# A helical minibinder on a STAS/SEC14 domain

Let us begin with a phenylalanine. It sits on a helix of our target, a STAS/SEC14 domain-containing protein from Alteromonadales, and offers its aromatic ring to a 63-residue minibinder. Every structure and outcome here comes from computation, and none from experiment.

The target reads: MKYKLSFATINLIKDNIIEVIVDAGVEISMEMAEEYEDFLAKLFDDDFAVLVNKINRYDYAFEAKLTIASHEKLKAIAVISYDDEATKKVDEMNKLRQLDGWNLKVFSGLNFGWQDGVDWLEQELLAG

Our starting binder reads: GFTKKERELVAFLKEAVKEVKRRSGVAMAKRVLRAGLRHPIYRQMPPKHRKELLEIIRKELAK

Modelled complex:
């Protein structure tokens, strides 16, 4: 099942796992971050996981970086990255949000990491 | 005094509010603070510690 937000496409991969693809050229605003978090709160009542597919280039407003991925039931985040710069930006955001203790792992989109990411998310949901 | 986790939240919110105020103004900083008060660490703080945290952050907003 596929959902469309103002700035992103959400693909339901499994009952408790979504893929997020942000539109190219977006700078995620506070309003967009709130739209996304409200969507997740309506979609999931129990533990869930997210695969962030960074196939498009996008960025965050500073305040959005502080607000995104705040859902209490979010158990794991797999990031599909296609270059070192994207991976470095994920690491920087993980440091900024270290208080939240994100269970986050980066996979390479160039080496079939998408399926590895999905498999890892399934493992993390079972372990929790 | 604050526990270690409580000190980390206070430091995070103080810096977050300071930087958001500088970049985007007081209204956005208050919005970010409100979102940050949903954090489990804050919700689990004793009322005295919540009050002390809020005093610190409101003082930062007033600068």
């Amino acid at each position: 099942m596929k959902y469309k937000l103002s700035f992103a496409t959400i693909n339901l991969i499994k009952d408790n796992i979504i893929e997020v693809i942000v539109d190219a050229g977006v700078e995620i605003s506070m309003e967009m971050a709130e739209e996304y978090e409200d969507f997740l709160a309506k979609l999931f009542d129990d533990d869930f996981a997210v695969l962030v597919n960074k196939i498009n280039r996008y960025d965050y407003a500073f305040e959005a970086k502080l607000t995104i991925a705040s859902h209490e039931k979010l158990k794991a985040i797999a990031v599909i990255s296609y270059d070192d710069e994207a991976t470095k930006k994920v690491d920087e955001m993980n440091k900024l949000r270290q208080l939240d203790g994100w269970n986050l792992k980066v996979f390479s989109g160039l080496n079939f990491g998408w399926q590895d990411g999905v498999d890892w998310l399934e493992q993390e949901l079972l372990a929790g | 005094g604050f526990t270690k986790k409580e000190r980390e939240l206070v430091a995070f919110l103080k810096e977050a509010v300071k930087e958001v105020k500088r970049r985007s103004g007081v209204a956005m900083a208050k919005r970010v603070l409100r979102a940050g008060l949903r954090h489990p660490i804050y919700r689990q703080m004793p009322p005295k510690h919540r009050k002390e945290l809020l005093e610190i952050i409101r003082k930062e907003l007033a600068k």

That ring is the target's Phe62, and Glu19, Val20 and Arg23 of the binder's first helix gather around it. The binder's second helix lies against the target's Met30 and nearby glutamates. Each new design is made from the running best, initially this starting binder.

## Around the target's Phe62 and Met30

We start with three binder mutations: phenylalanine in place of Glu8, tryptophan in place of Arg23 and lysine in place of Arg31. The result is a large predicted loss. Originally, Glu8 grazes the target's Leu99, Arg23 rests on Phe62, and Arg31 lies against Met30 while forming salt bridges with the target's Glu31 and Glu34. The variant cannot be placed reliably, and this design alone cannot apportion the blame.

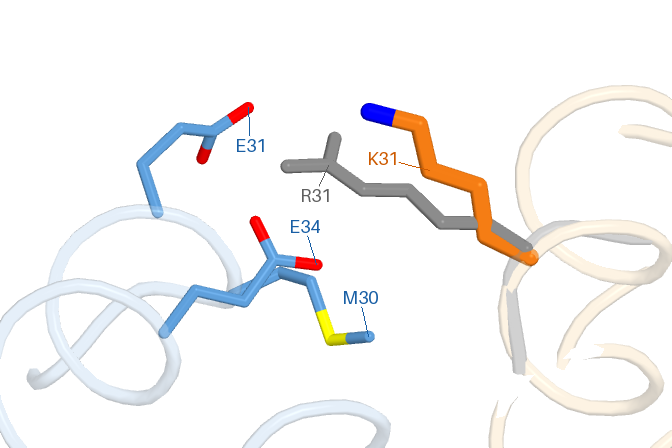
Lysine (orange) in place of Arg31 (gray), laid onto the earlier pose, with the target's Met30, Glu31 and Glu34 in blue. Throughout, dashed lines are the polar contacts of just the one model drawn; the text counts only contacts that most of the models share.

Tyrosine in place of Glu19 is predicted to be harmful. The glutamate leans on the target's Phe62, where another ring might seem welcome. But no dependable arrangement emerges for the tyrosine design, so the cause stays open.

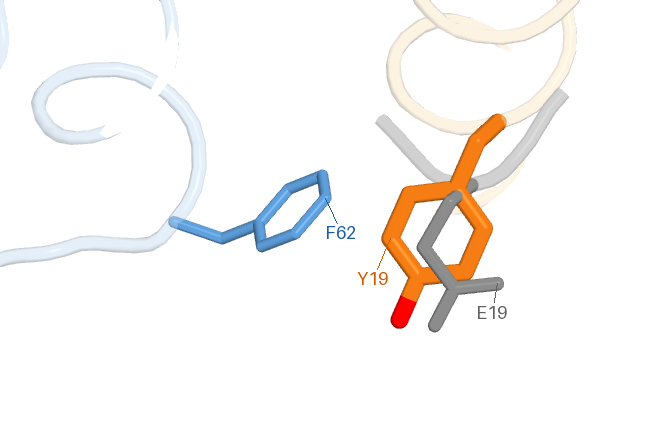
Tyrosine in place of Glu19, beside the target's Phe62.

Now take phenylalanine in place of Ala16, glutamine in place of Met28 and glycine in place of Arg43. The predicted loss is large. Ala16 only brushes the target's Leu66, Met28 nestles against Met30 and Glu63, and Arg43, on the third helix, pairs with Glu72. The new geometry is uncertain; crowding, added polarity and a missing charge could each contribute.

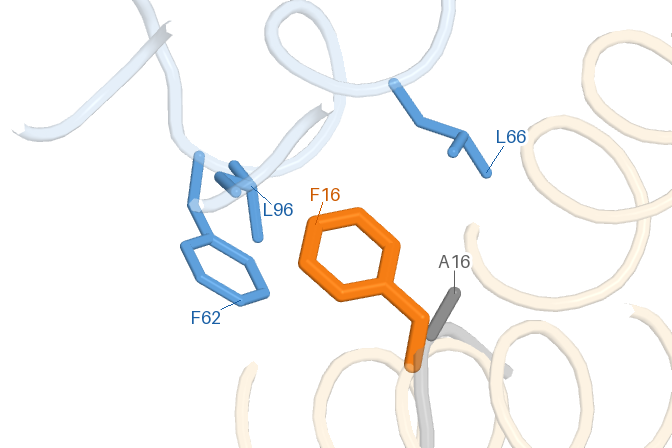
Phenylalanine in place of Ala16, with the target's Phe62, Leu66 and Leu96.

What about tryptophan in place of Arg23 alone? It is predicted to be very harmful, so this mutation needs no companions to do damage. We have no trustworthy new contacts, but perhaps the flexible arginine fits along the target's Phe62 in a way a rigid indole cannot.

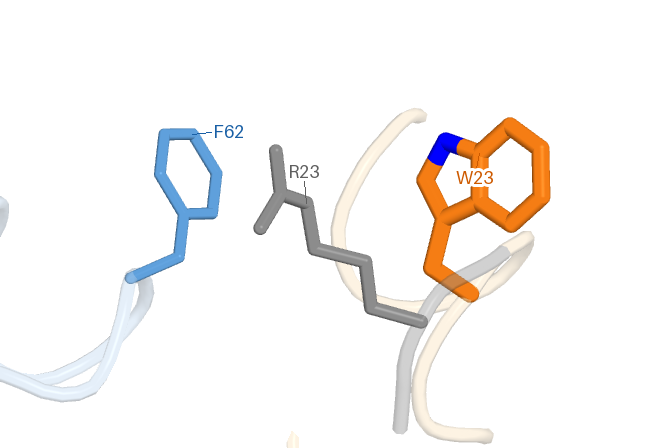
Tryptophan in place of Arg23, next to the target's Phe62.

## Along the binder's first helix

Phenylalanine in place of Leu9 is predicted to be harmless, with essentially no change. Either side chain makes hydrophobic contact with the target's Leu99. Elsewhere, the binder's Ala16 settles onto Leu66, while its Arg43 loses the salt bridge to Glu72. These shifts may cancel, and the running best keeps its leucine.

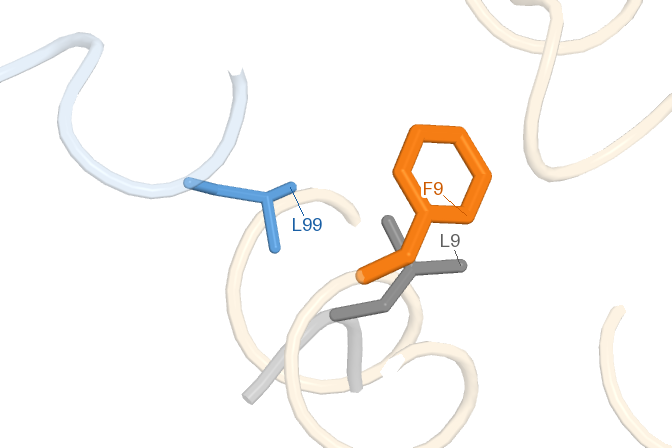
Phenylalanine in place of Leu9, beside the target's Leu99.

With tyrosine in place of Val20, we get a large predicted loss. Valine sits directly against the target's Phe62, and the tyrosine design finds no convincing placement. A space suited to a compact hydrophobic group probably cannot take the larger ring.

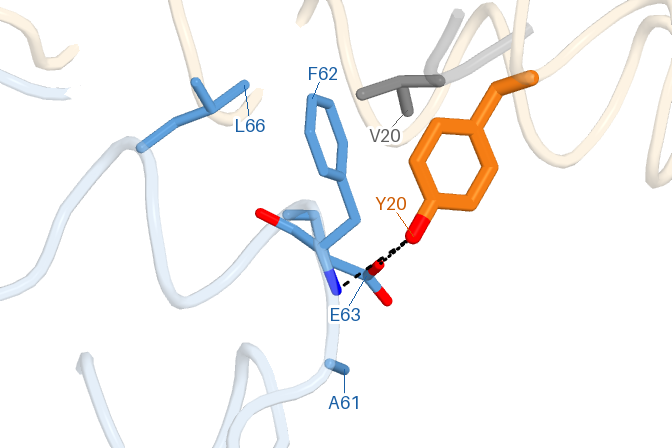
Tyrosine in place of Val20, with the target's Ala61, Phe62, Glu63 and Leu66.

The next design combines glutamine in place of Arg23, glutamate in place of Arg31 and arginine in place of Val32. Together they are predicted to be very harmful. Arg23 normally meets the target's Phe62, Arg31 its Glu31 and Glu34, and Val32 its Met30 and Glu63. Without a reliable complex, we can only suspect repulsion between acids and a long, charged side chain crowding the valine's site.

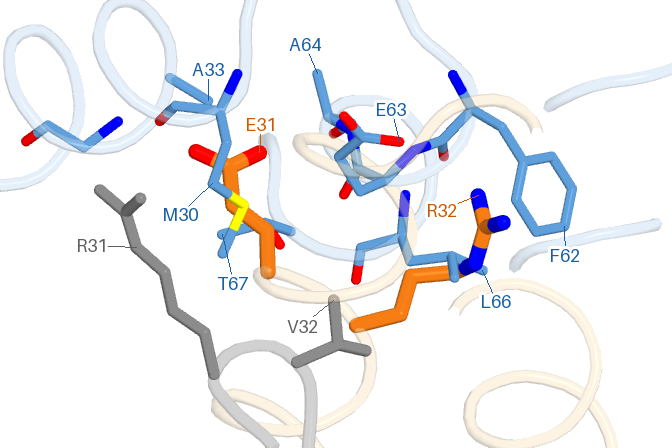
Glutamate in place of Arg31 and arginine in place of Val32, laid onto the earlier pose near the target's Met30, Glu34, Glu63 and Leu66.

Asparagine in place of Ser24 brings a predicted loss. The serine hydrogen-bonds to the target's Glu63. Asparagine can donate hydrogen bonds too, but its extra length may spoil the geometry; its own contacts remain unresolved.

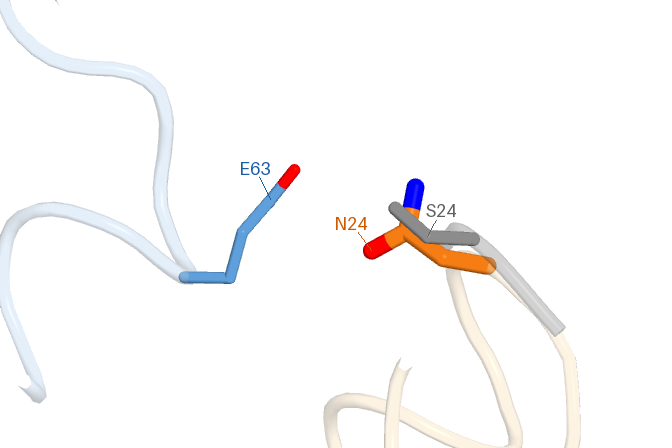
Asparagine in place of Ser24, beside the target's Glu63.

Consider proline in place of Glu8, glycine in place of Leu9 and glutamate in place of Phe12. This combination is predicted to be harmful. Beforehand, Glu8 skims the target's Leu99, Leu9 presses against it, and Phe12 spans Leu66 and Leu99. Afterward the binder's position is unclear. Proline and glycine tend to destabilize helices, and glutamate is a poor partner for leucines, so both fold and contact may suffer.

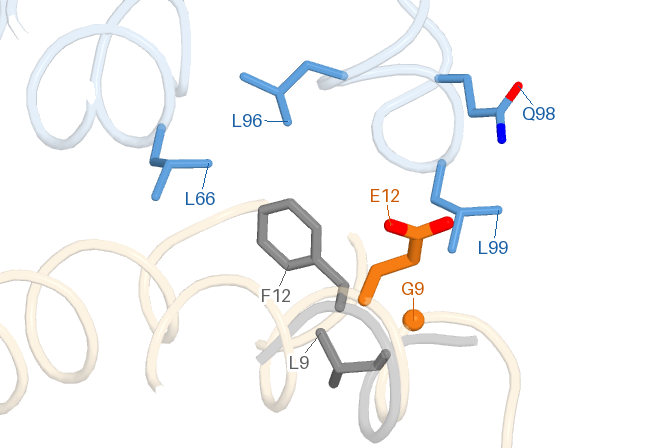
Glutamate in place of Phe12 and glycine in place of Leu9, with the target's Leu66, Leu96, Gln98 and Leu99.

## The binder's second helix and its neighbors

Valine in place of Ala35 yields a predicted gain. The alanine has no lasting contact with the target, whereas valine reaches its Thr67, and the binder's Val32 now meets Leu66 as well. A little extra hydrophobic bulk seems to fill unused space. This design becomes the running best, and Val35 is carried forward.

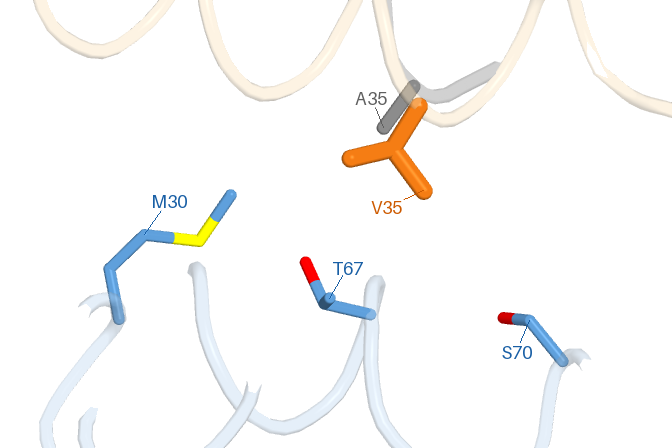
Valine in place of Ala35, with the target's Met30, Thr67 and Ser70.

Onto that go methionine in place of Ala16, lysine in place of Ser24 and isoleucine in place of Val32. A large predicted loss follows. In the running best, Ala16 lightly touches the target's Leu66, Ser24 hydrogen-bonds to Glu63, and Val32 lies against both. Every replacement is larger, which suggests crowding, though we lack a secure structure to check it.

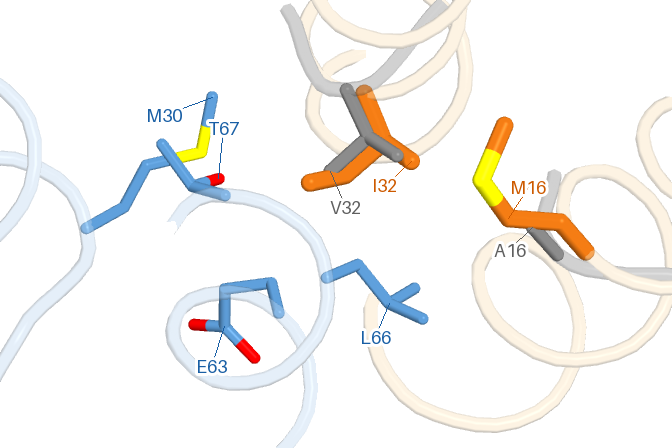
Isoleucine in place of Val32 and methionine in place of Ala16, with the target's Met30, Glu63, Leu66 and Thr67.

Aspartate in place of Arg31 is predicted to be severely harmful. The arginine lies along the target's Met30 and pairs with its Glu31 and Glu34. The variant has no credible placement, plausibly because a short acid turns attraction into repulsion.

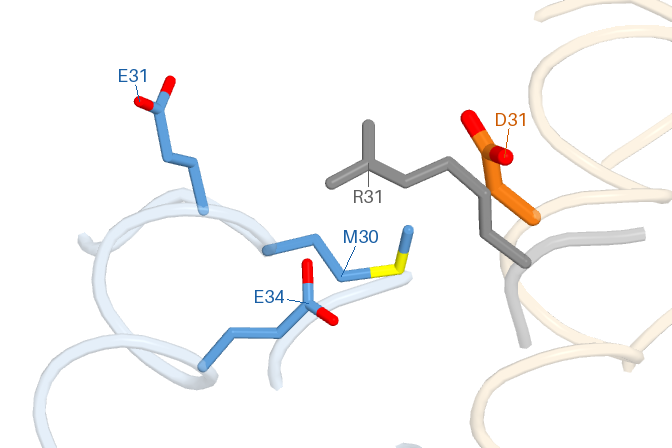
Aspartate in place of Arg31, with the target's Met30, Glu31 and Glu34.

Next come lysine in place of Glu8, isoleucine in place of Ala16 and lysine in place of Arg31. They produce a large predicted loss. Glu8 and Ala16 have only glancing contact with the target's Leu99 and Leu66, respectively, while Arg31 engages its glutamates. Position 31 stays positive, yet the complex becomes uncertain, and we cannot single out one mutation.

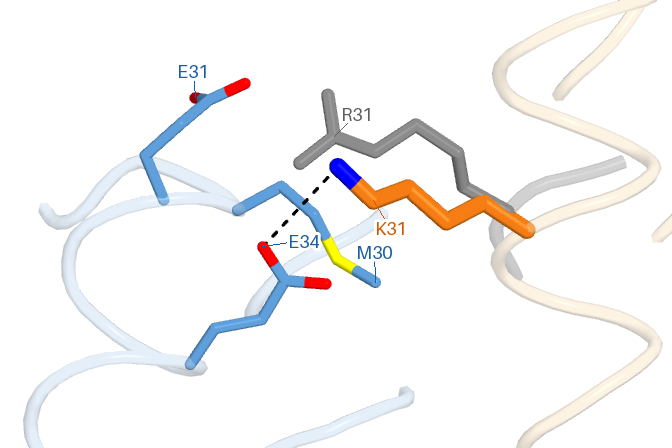
Lysine in place of Arg31, near the target's Met30, Glu31 and Glu34.

Another design has methionine in place of Phe12, methionine in place of Val32 and lysine in place of Arg43. Again the predicted loss is large. Phe12 covers the target's Leu66 and Leu99, Val32 meets Glu63 and Leu66, and Arg43 pairs with Glu72. The mutations preserve hydrophobicity or charge, so shape may matter, but the new contacts cannot be established.

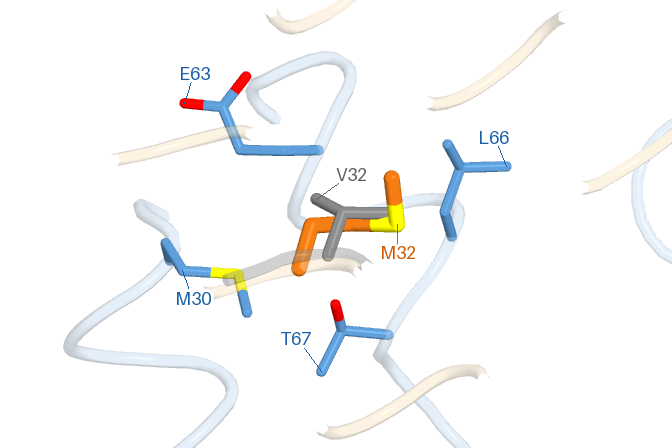
Methionine in place of Val32, with the target's Met30, Glu63, Leu66 and Thr67.

Here is lysine in place of Arg31 by itself, and it is predicted to be harmful. Lysine retains the contact with the target's Met30 and the salt bridge to Glu34, but loses the one to the target's Glu31. Arginine's broad guanidinium group apparently spans these acids better than lysine's amine. The loss is milder than with aspartate, suggesting that charge and shape both count.

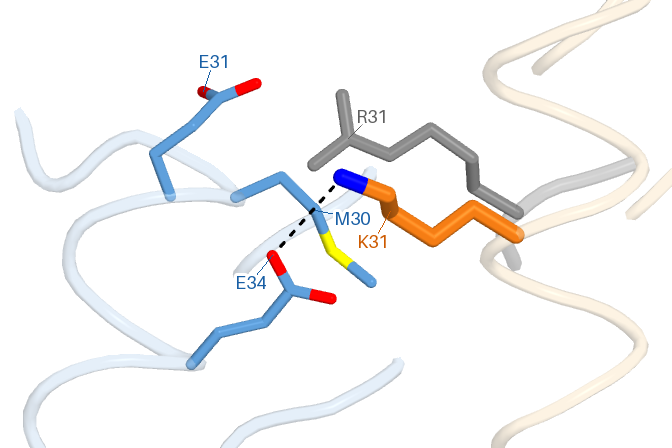
Lysine in place of Arg31 alone, with the target's Met30, Glu31 and Glu34.

## Between the target's Leu66 and Asp100

Arginine in place of Gly36, on the second helix, gives a large predicted gain. Glycine makes no persistent contact. Arginine lies along the target's Leu66, hydrogen-bonds to that residue's backbone and forms a salt bridge with Asp100. It also approaches the target's positively charged Arg97, but the favorable interactions appear to outweigh any repulsion. Arg36 joins Val35 in the running best.

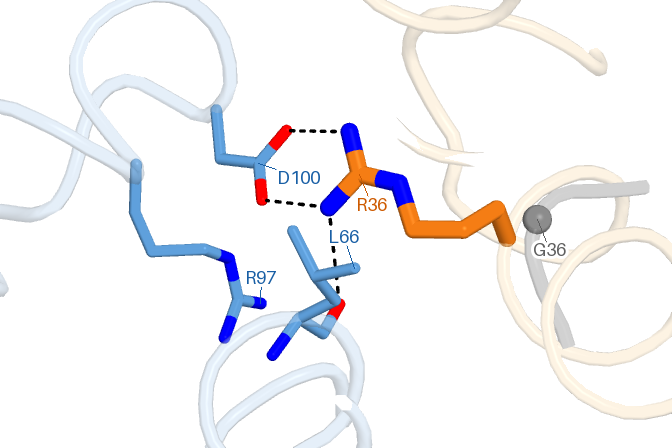
Arginine in place of Gly36, with the target's Leu66, Arg97 and Asp100.

Now take histidine in place of Phe12, threonine in place of His39 and phenylalanine in place of His49. The set is predicted to be helpful, and all three are kept. In the preceding design, Phe12 touches the target's Leu66, Leu96 and Leu99; histidine retains only Leu99. In a binder loop, His39 meets the target's Ser70 and Asp100; threonine retains only Ser70. Position 49, on the fourth helix, has no consistent target contact either way. These contacts do not explain the gain, and no single mutation can take the credit.

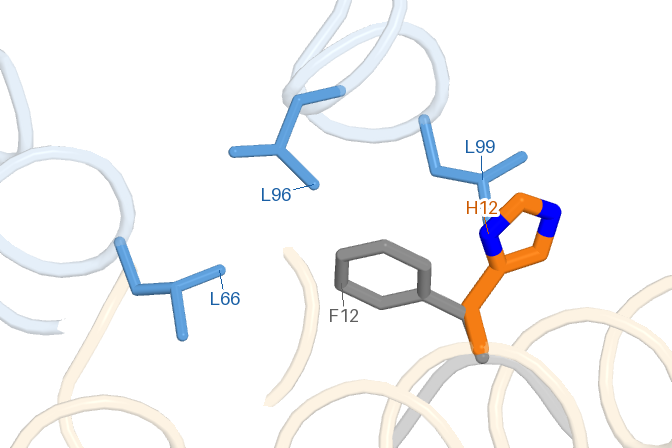
Histidine in place of Phe12, with the target's Leu66, Leu96 and Leu99.

## The whole interface

That design is the best overall, a large predicted gain over the start, carrying His12, Val35, Arg36, Thr39 and Phe49.

Its sequence is: GFTKKERELVAHLKEAVKEVKRRSGVAMAKRVLRVRLRTPIYRQMPPKFRKELLEIIRKELAK

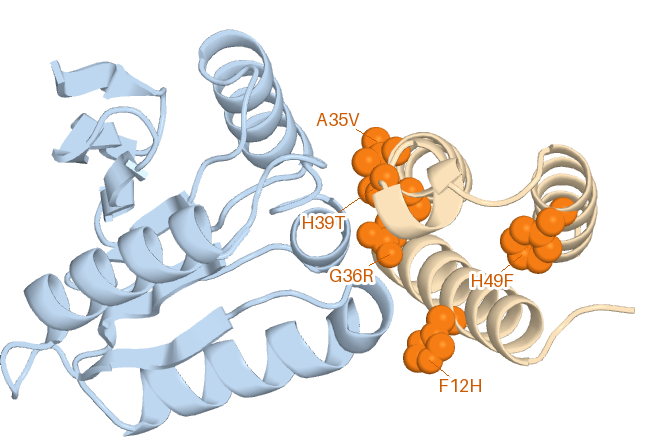
The final complex, with the target pale blue, the binder pale orange and the side chains that differ from the start as orange spheres.

So what does this target want? On the binder's second helix, the predictions favor arginine at 31 for the target's Glu31 and Glu34, and arginine at 36 for its Asp100 and Leu66. They also favor valine at 35 against the target's Met30 and Thr67, beside the binder's retained Met28 and Val32.

On the first helix, they favor keeping Glu19, compact Val20 and flexible Arg23 around the target's Phe62, with a small hydrogen-bond donor, Ser24, for Glu63. Leucine or phenylalanine at 9 suits the target's Leu99. The binder's His12, Ala16, Thr39 and Pro40 add packing, and its Arg43 pairs with the target's Glu72, though none of these is tested alone.

The predictions argue against aromatic replacements around the target's Phe62, a longer side chain at binder position 24, and an acid or even lysine at 31. They favor preserving those contacts while reaching unused target surface from small residues on the second helix.